Substitutions in a nanobody against a Kordiimonas cysteine hydrolase family protein

The target is a cysteine hydrolase family protein from Kordiimonas: MEIALLIIDVQKAMDHPKWGERNNPGAEEVMKRMLDRARSENWPVFHIQDCSSDPSSPYRAGQPLHDFKDEVKPTGGETIIQKTTGNAFYETELDTVLKAKQISKLVVMGVHTQHCVRATVEAAIENGYETSVLADAVVATAMNGMSADNVQEQILTKFEEMNVKINYLSDFII

The starting nanobody, numbered sequentially along its chain: QVQLQESGGGLVQPGGSLRLSCAASGTTSNPYNMGWYRQAPGKERELVASILSGDFIAYAESVEGRFTISRDNVKNTLYLQMNSLKPEDTAMYYCRDSYFDSWGQGTQVTVSS

Co-folded model of the target and the binder:
Amino acid sequence: MEIALLIIDVQKAMDHPKWGERNNPGAEEVMKRMLDRARSENWPVFHIQDCSSDPSSPYRAGQPLHDFKDEVKPTGGETIIQKTTGNAFYETELDTVLKAKQISKLVVMGVHTQHCVRATVEAAIENGYETSVLADAVVATAMNGMSADNVQEQILTKFEEMNVKINYLSDFII
Amino acid sequence: QVQLQESGGGLVQPGGSLRLSCAASGTTSNPYNMGWYRQAPGKERELVASILSGDFIAYAESVEGRFTISRDNVKNTLYLQMNSLKPEDTAMYYCRDSYFDSWGQGTQVTVSS
């Protein structure tokens, strides 16, 4: 059984003030450490890059906020998947490349827990992948009168109901 | 922005071949992930082949061994060589640049006896 690390939308755009308050202020350091671990174990690594067609979006291509954050900067041999919706499987190469590499299990981290992470995790389950989410490396934002932490907890609970395993960095680092 | 223009579609018999071309123009084309997608009537648009970052090439299982994707970075042109064509390959074929979220207008491929 082959396992891969899936890193969703960890681009400089995630720091833009328009997203409001976030949870997990240490998440980028957790992402870096998890990525270092995945590399040391020779896991395939997939970097999802959001490419918004909205000209007002910080995630739009052709400007510095679109670049990956330094903590997750891709290296050669790692796969970059570019998406234009919340679902990294929709009209992308993701499923095809995962199957070509005989990957059946995904460990997911990135942003935002309630949006692109949720949509991609739901699609991963629908496509038959055993999926776990690194809870200390996914970042939610406040919405609908709920704090970012409450949004995070609600979404992680929904993941558990879908048989998505909730992990922490401590499960991979001694 | 990038502008994409497909060509090379047409009517062909089963077992035949076609070569699709996609000329890219406009501002700087990003060579990360460029590929071909197709849409048959009543179906969702699906990946056919893509050149990804580095030298990795992704092929849909249904076309692997029959189709070959390539590009000429000097001419900014993406190609799809389609051999051993089958009726189920009938679709509108679109060139895609994911970085700029750009699609061509499509070129029709029809495989019929």

All structures and binding outcomes here are computed predictions, not measurements.

1. What does R96Y + F100V do to the starting design, our first parent? Result: The variant comes out far behind in the prediction. In the parent's CDR3, R96 grazes target T84 and F100 rests against target A61. The variant cannot be placed reliably on the target, so its contacts offer no explanation.

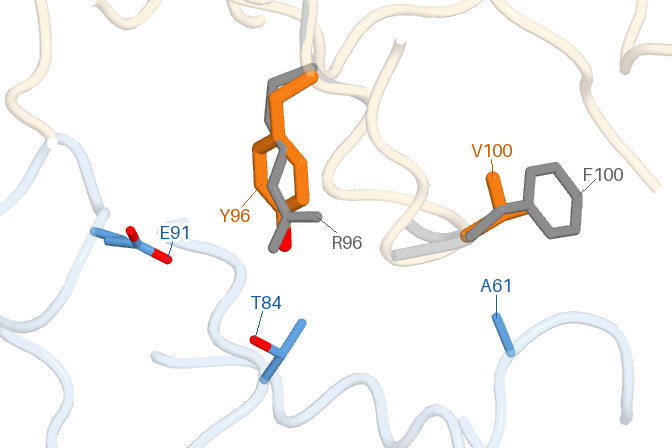
R96Y + F100V overlaid on the parent's pose near target A61, T84 and E91, with old side chains gray, new ones orange and target residues blue. Each close-up shows one of several predicted models, with close polar atoms joined by dashes; the discussion ignores those that don't recur across predictions.

2. How does D101N in CDR3 fare? Result: Predicted binding is improved, and this variant becomes the parent. Both side chains hydrogen-bond to target S53 and touch target T84, although asparagine packs less against that serine. With so little change in contacts, a plausible explanation is the removal of a negative charge facing an acidic target.

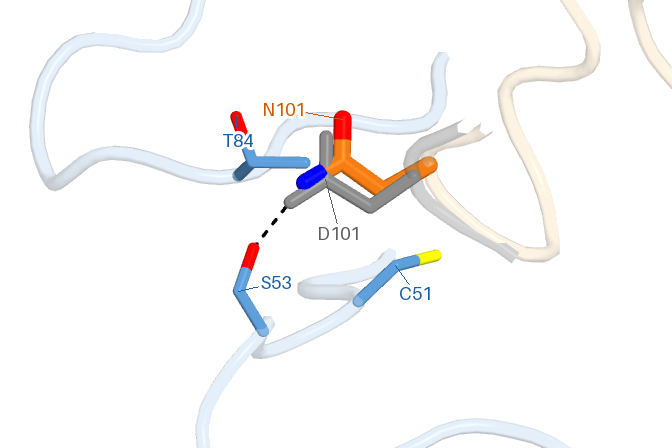
D101N beside target C51, S53 and T84.

3. What happens with Y32D + S50G + F56Y? Result: It scores below the parent and adopts a different pose. Binder position 32 loses its light touch on target Q82, and glycine gives up the hydrogen bond from S50 to target E93. The ring at 56 leaves target V97 and K101 for M146 and Q154. The missing hydrogen bond may help unsettle the pose, but no substitution is isolated.

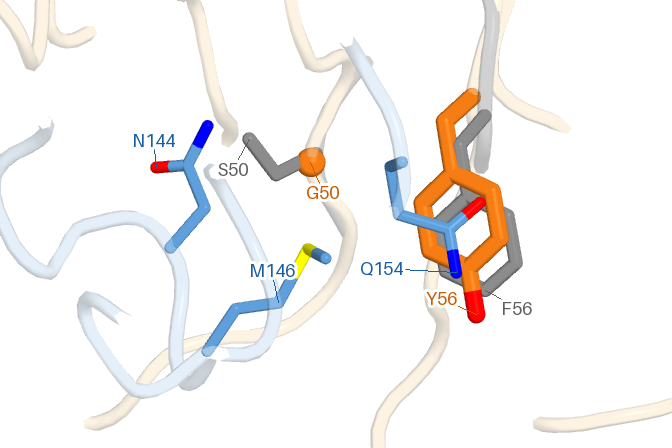
F56Y and S50G near target N144, M146 and Q154, with the parent overlaid on the new pose.

4. Where does F56Y + R96K + S98W land? Result: The calculation strongly disfavors it. In the parent, F56 lies against target V97 and K101, R96 hydrogen-bonds to the backbone of target E91, and S98 meets target Q82. No dependable pose emerges for the variant, so crowding by tryptophan is only a guess.

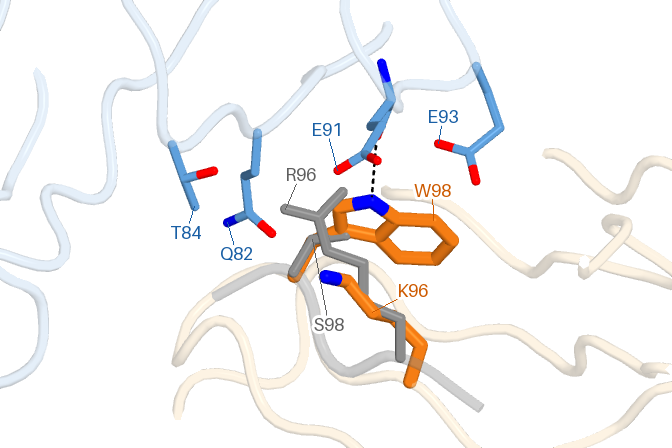
S98W and R96K with target Q82, T84, E91 and E93.

5. What is the effect of N33V + L52M? Result: Predicted binding is greatly reduced. In CDR1, valine keeps contact with target Q82 but cannot reproduce the hydrogen bond from N33 to the backbone of target I80. In CDR2, methionine retains target E93 and also reaches V97. The lost hydrogen bond seems the likelier cause, though the substitutions come together.

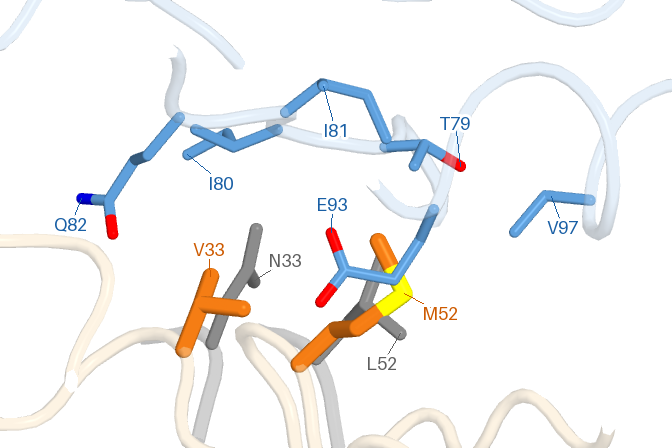
L52M and N33V among target T79, I80, I81, Q82, E93 and V97.

6. How does L52R + S98N + Y99W compare? Result: It scores far below the parent. The parent's Y99 fits against target A61, H66 and Q82, hydrogen-bonds to the backbone of target G62, and bonds to Q82 through its own backbone. L52 and S98 touch target E93 and Q82, respectively. Tryptophan may spoil the tyrosine's fit, but there is no trustworthy pose to check.

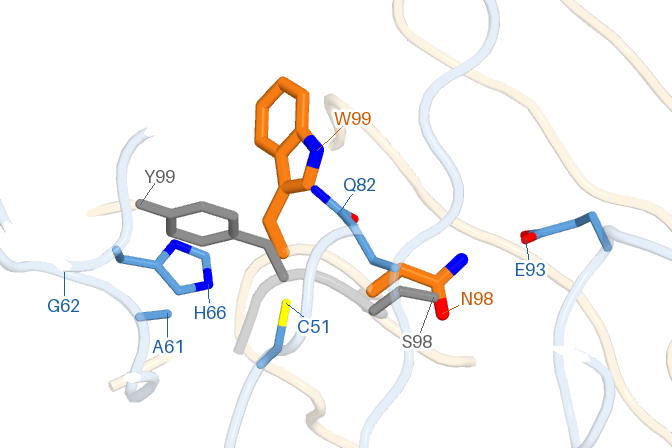
Y99W and S98N overlaid on the parent's pose near target A61, G62, H66 and Q82.

7. What does G54N + A58V do in CDR2? Result: It comes out ahead in the prediction, and both substitutions carry forward. N54 hydrogen-bonds to the backbone of target E78, where glycine had no lasting contact. V58 settles against target E93, T96 and V97, a helical surface that alanine only skims. Either could explain the gain. Meanwhile, Y99 gains a hydrogen bond to target H66, and N101 loses its bond to target S53.

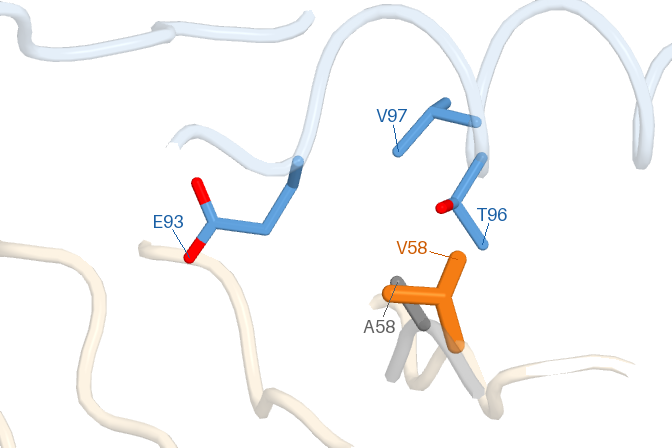
A58V beside target E93, T96 and V97.

8. What follows from S50G + N54L? Result: Predicted binding is sharply reduced. The hydrogen bonds from S50 to target E93 and from N54 to the backbone of target E78 disappear, and neither replacement keeps a stable contact. Neither has a polar side chain, which probably accounts for the cost. N101 regains its bond to target S53, while Y99 loses its bond to target H66.

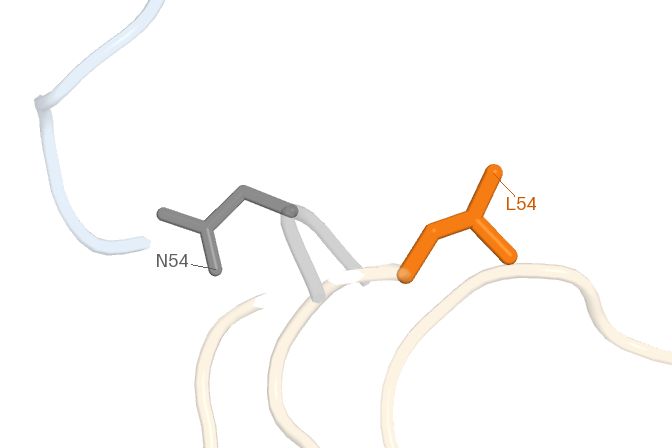
N54L with the parent overlaid on the new pose and no target residue near enough to draw.

9. How does the calculation treat P31L + L52F? Result: The pair is disfavored. Phenylalanine adds target T79 and I81 to leucine's contacts with E93 and V97, while position 31 stops brushing target Q82. S98 gains a hydrogen bond to Q82, but N54 and Y99 lose theirs to target E78 and H66, and F56 leaves target K101. The larger ring may gain surface at its neighbors' expense, although losing proline could also matter.

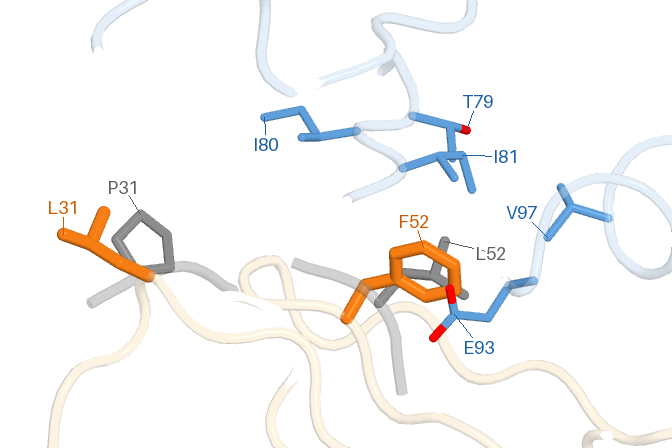
L52F and P31L with target T79, I80, I81, E93 and V97.

10. What about S50Y + L52I + Y59D? Result: This variant falls far behind in the prediction. In the parent, S50 hydrogen-bonds to target E93, L52 touches target E93 and V97, and Y59 skims target T96. The variant has no reliable pose, so excess bulk at 50 and added negative charge at 59 remain conjectures.

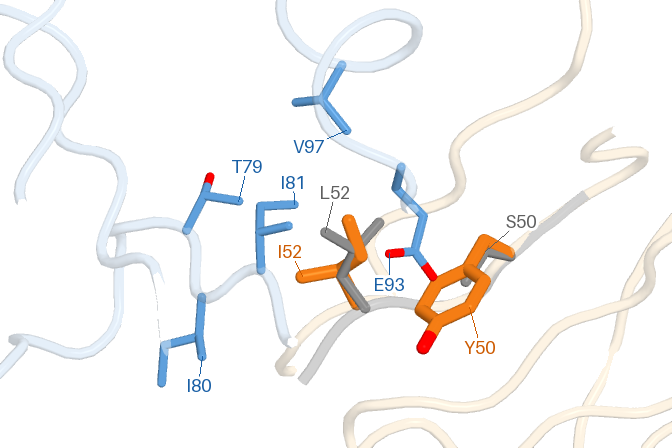
L52I and S50Y overlaid on the parent's pose near target T79, I80, I81, E93 and V97.

11. Where does Y32N + S53T + D55G stand? Result: It scores above the parent and replaces it. Binder position 32 still grazes target Q82, T53 lightly touches Q82 as well as target I80, and position 55 stays unengaged. N101 recovers its hydrogen bond to target S53 as Y99 loses its bond to target H66. These contacts explain little, though shedding another negative charge may help.

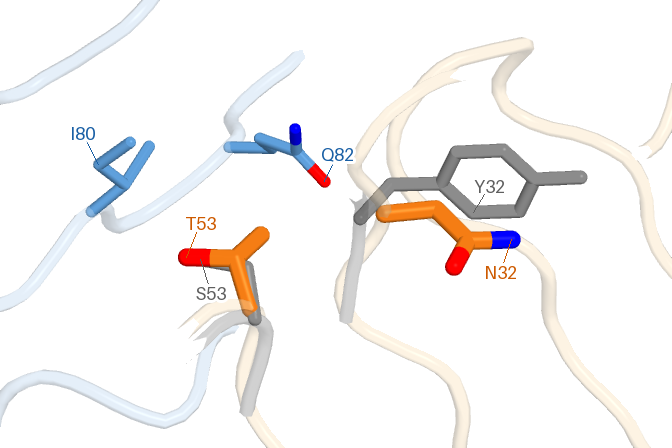
Binder S53T and Y32N near target I80 and Q82.

12. What does V58P change? Result: Predicted binding is essentially unchanged, and the parent keeps valine. Proline covers the same target residues, E93, T96 and V97, suggesting that another compact nonpolar side chain can serve here. Elsewhere, F56 picks up target A100 and N33 loses touch with target E93.

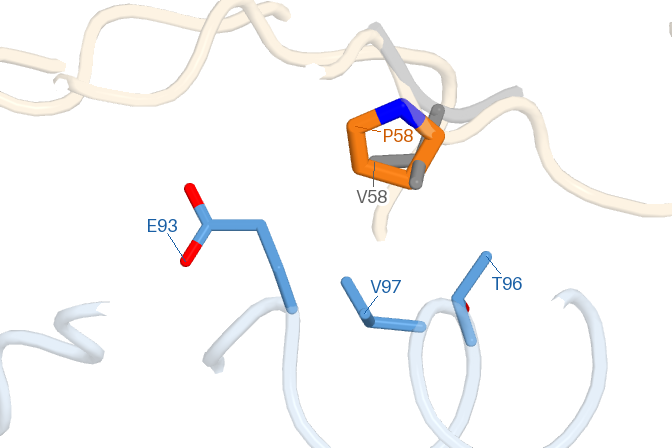
V58P beside target E93, T96 and V97.

13. How does S98A + Y99R perform? Result: It comes out behind in the prediction. Alanine preserves the contact with target Q82. Arginine still meets target A61 and Q82, but lacks tyrosine's contact with H66 and its hydrogen bonds with G62 and Q82. P31, N33 and R96 also lose interactions with target Q82, E93 and E91, respectively. Tyrosine's rigid ring and hydroxyl probably suit this site better than a flexible chain.

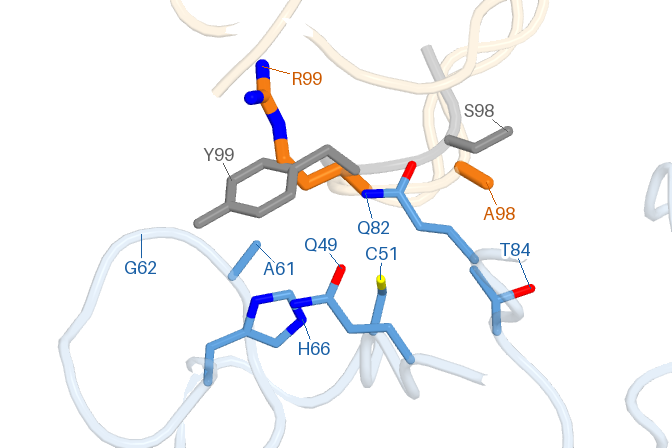
Y99R and S98A with target residues including A61, G62, H66 and Q82.

14. What comes of N33F + F100Q? Result: The variant is strongly disfavored by the calculation. F33 touches target Q82 but loses asparagine's hydrogen bonds with target I80 and Q82 and its contact with E93. Q100 lets go of target A61. S98 gains a hydrogen bond to target Q82 while P31 loses its own. As in variant 5, N33 looks important, but again it is not changed alone.

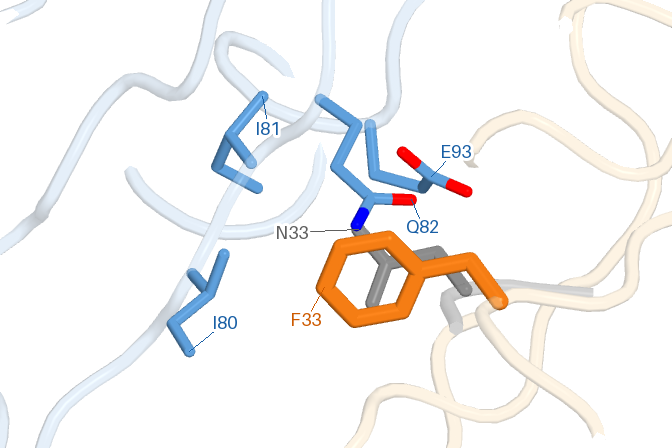
N33F beside target I80, I81, Q82 and E93.

15. How does V58I + Y59F turn out? Result: It scores about level with the parent, which is retained. Isoleucine occupies valine's patch on target E93, T96 and V97, and either ring at 59 only brushes target T96. The extra carbon and missing hydroxyl appear to matter little.

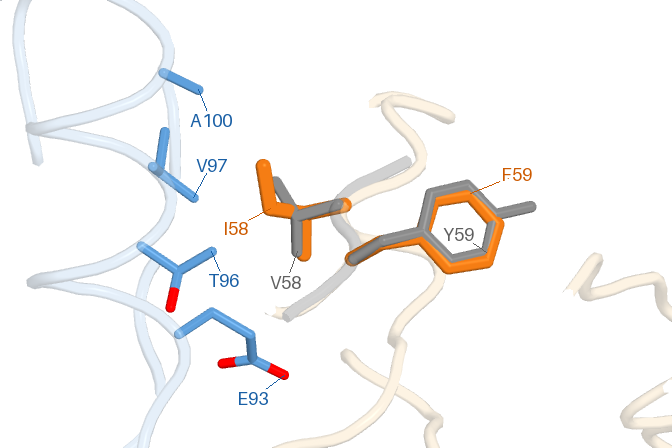
V58I + Y59F near target E93, T96, V97 and A100.

16. What does S98K do? Result: Predicted binding is much reduced. Lysine keeps serine's contact with target Q82 and adds a salt bridge to target E93, but N33 loses contact with E93 and framework L47 with target T96. The long side chain may intrude on a glutamate that the binder already surrounds, costing more than the charge pairing returns.

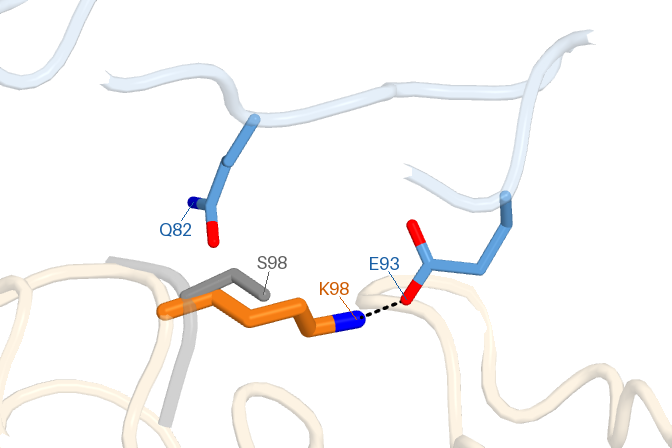
S98K with target Q82 and E93.

17. What is the outcome of L52P? Result: It scores far below the parent. Leucine's contact with target E93 vanishes, and N33 shifts its packing from E93 to target Q82. N54 newly reaches target I80 and the backbone of T75. Besides shortening the side chain, proline removes a backbone hydrogen-bond donor and may distort CDR2.

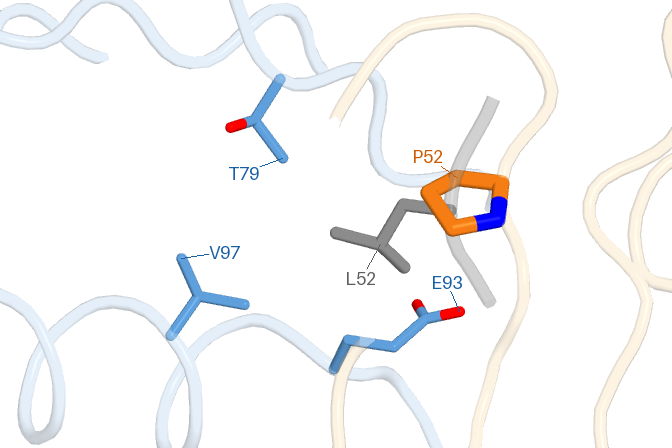
L52P near target T79, E93 and V97.

The best design overall is variant 11, which carries Y32N + S53T + G54N + D55G + A58V + D101N. It comes out far ahead of the start in the prediction, with a confidently modelled interface: QVQLQESGGGLVQPGGSLRLSCAASGTTSNPNNMGWYRQAPGKERELVASILTNGFIVYAESVEGRFTISRDNVKNTLYLQMNSLKPEDTAMYYCRDSYFNSWGQGTQVTVSS

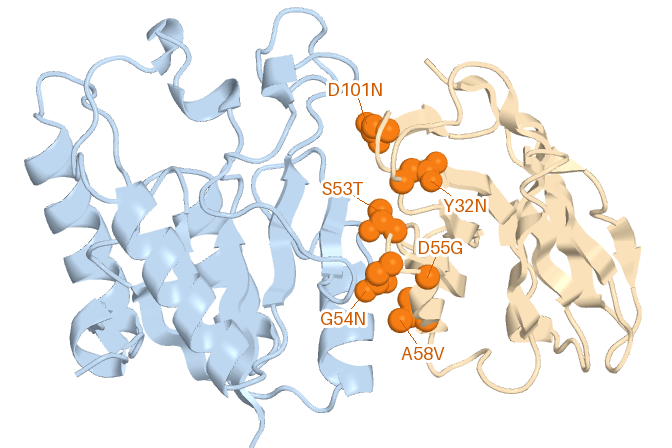
The final complex, with the target pale blue, the binder pale orange and side chains that differ from the start as orange spheres.

The predictions favor a binder that surrounds target E93 and hydrogen-bonds to exposed target backbone. That means asparagine at binder position 33 for the strand at target I80, a small hydroxyl at 50, leucine at 52, and a polar side chain such as asparagine at 54. Tyrosine at 99 spans target A61, G62, H66 and Q82, with F100 alongside. The target helix takes F56 and a nonpolar residue at 58, where valine, proline and isoleucine fare alike. Binder Y37, R45, R96 and W103 hold target E91, and neutral asparagine is preferred to aspartate at 101.

The clearest things to avoid are proline at 52 and lysine at 98. Replacing N33, S50 or Y99 is also disfavored, though that evidence comes from combined substitutions. In these predictions, an added contact, even a salt bridge, can be outweighed by the contacts it displaces.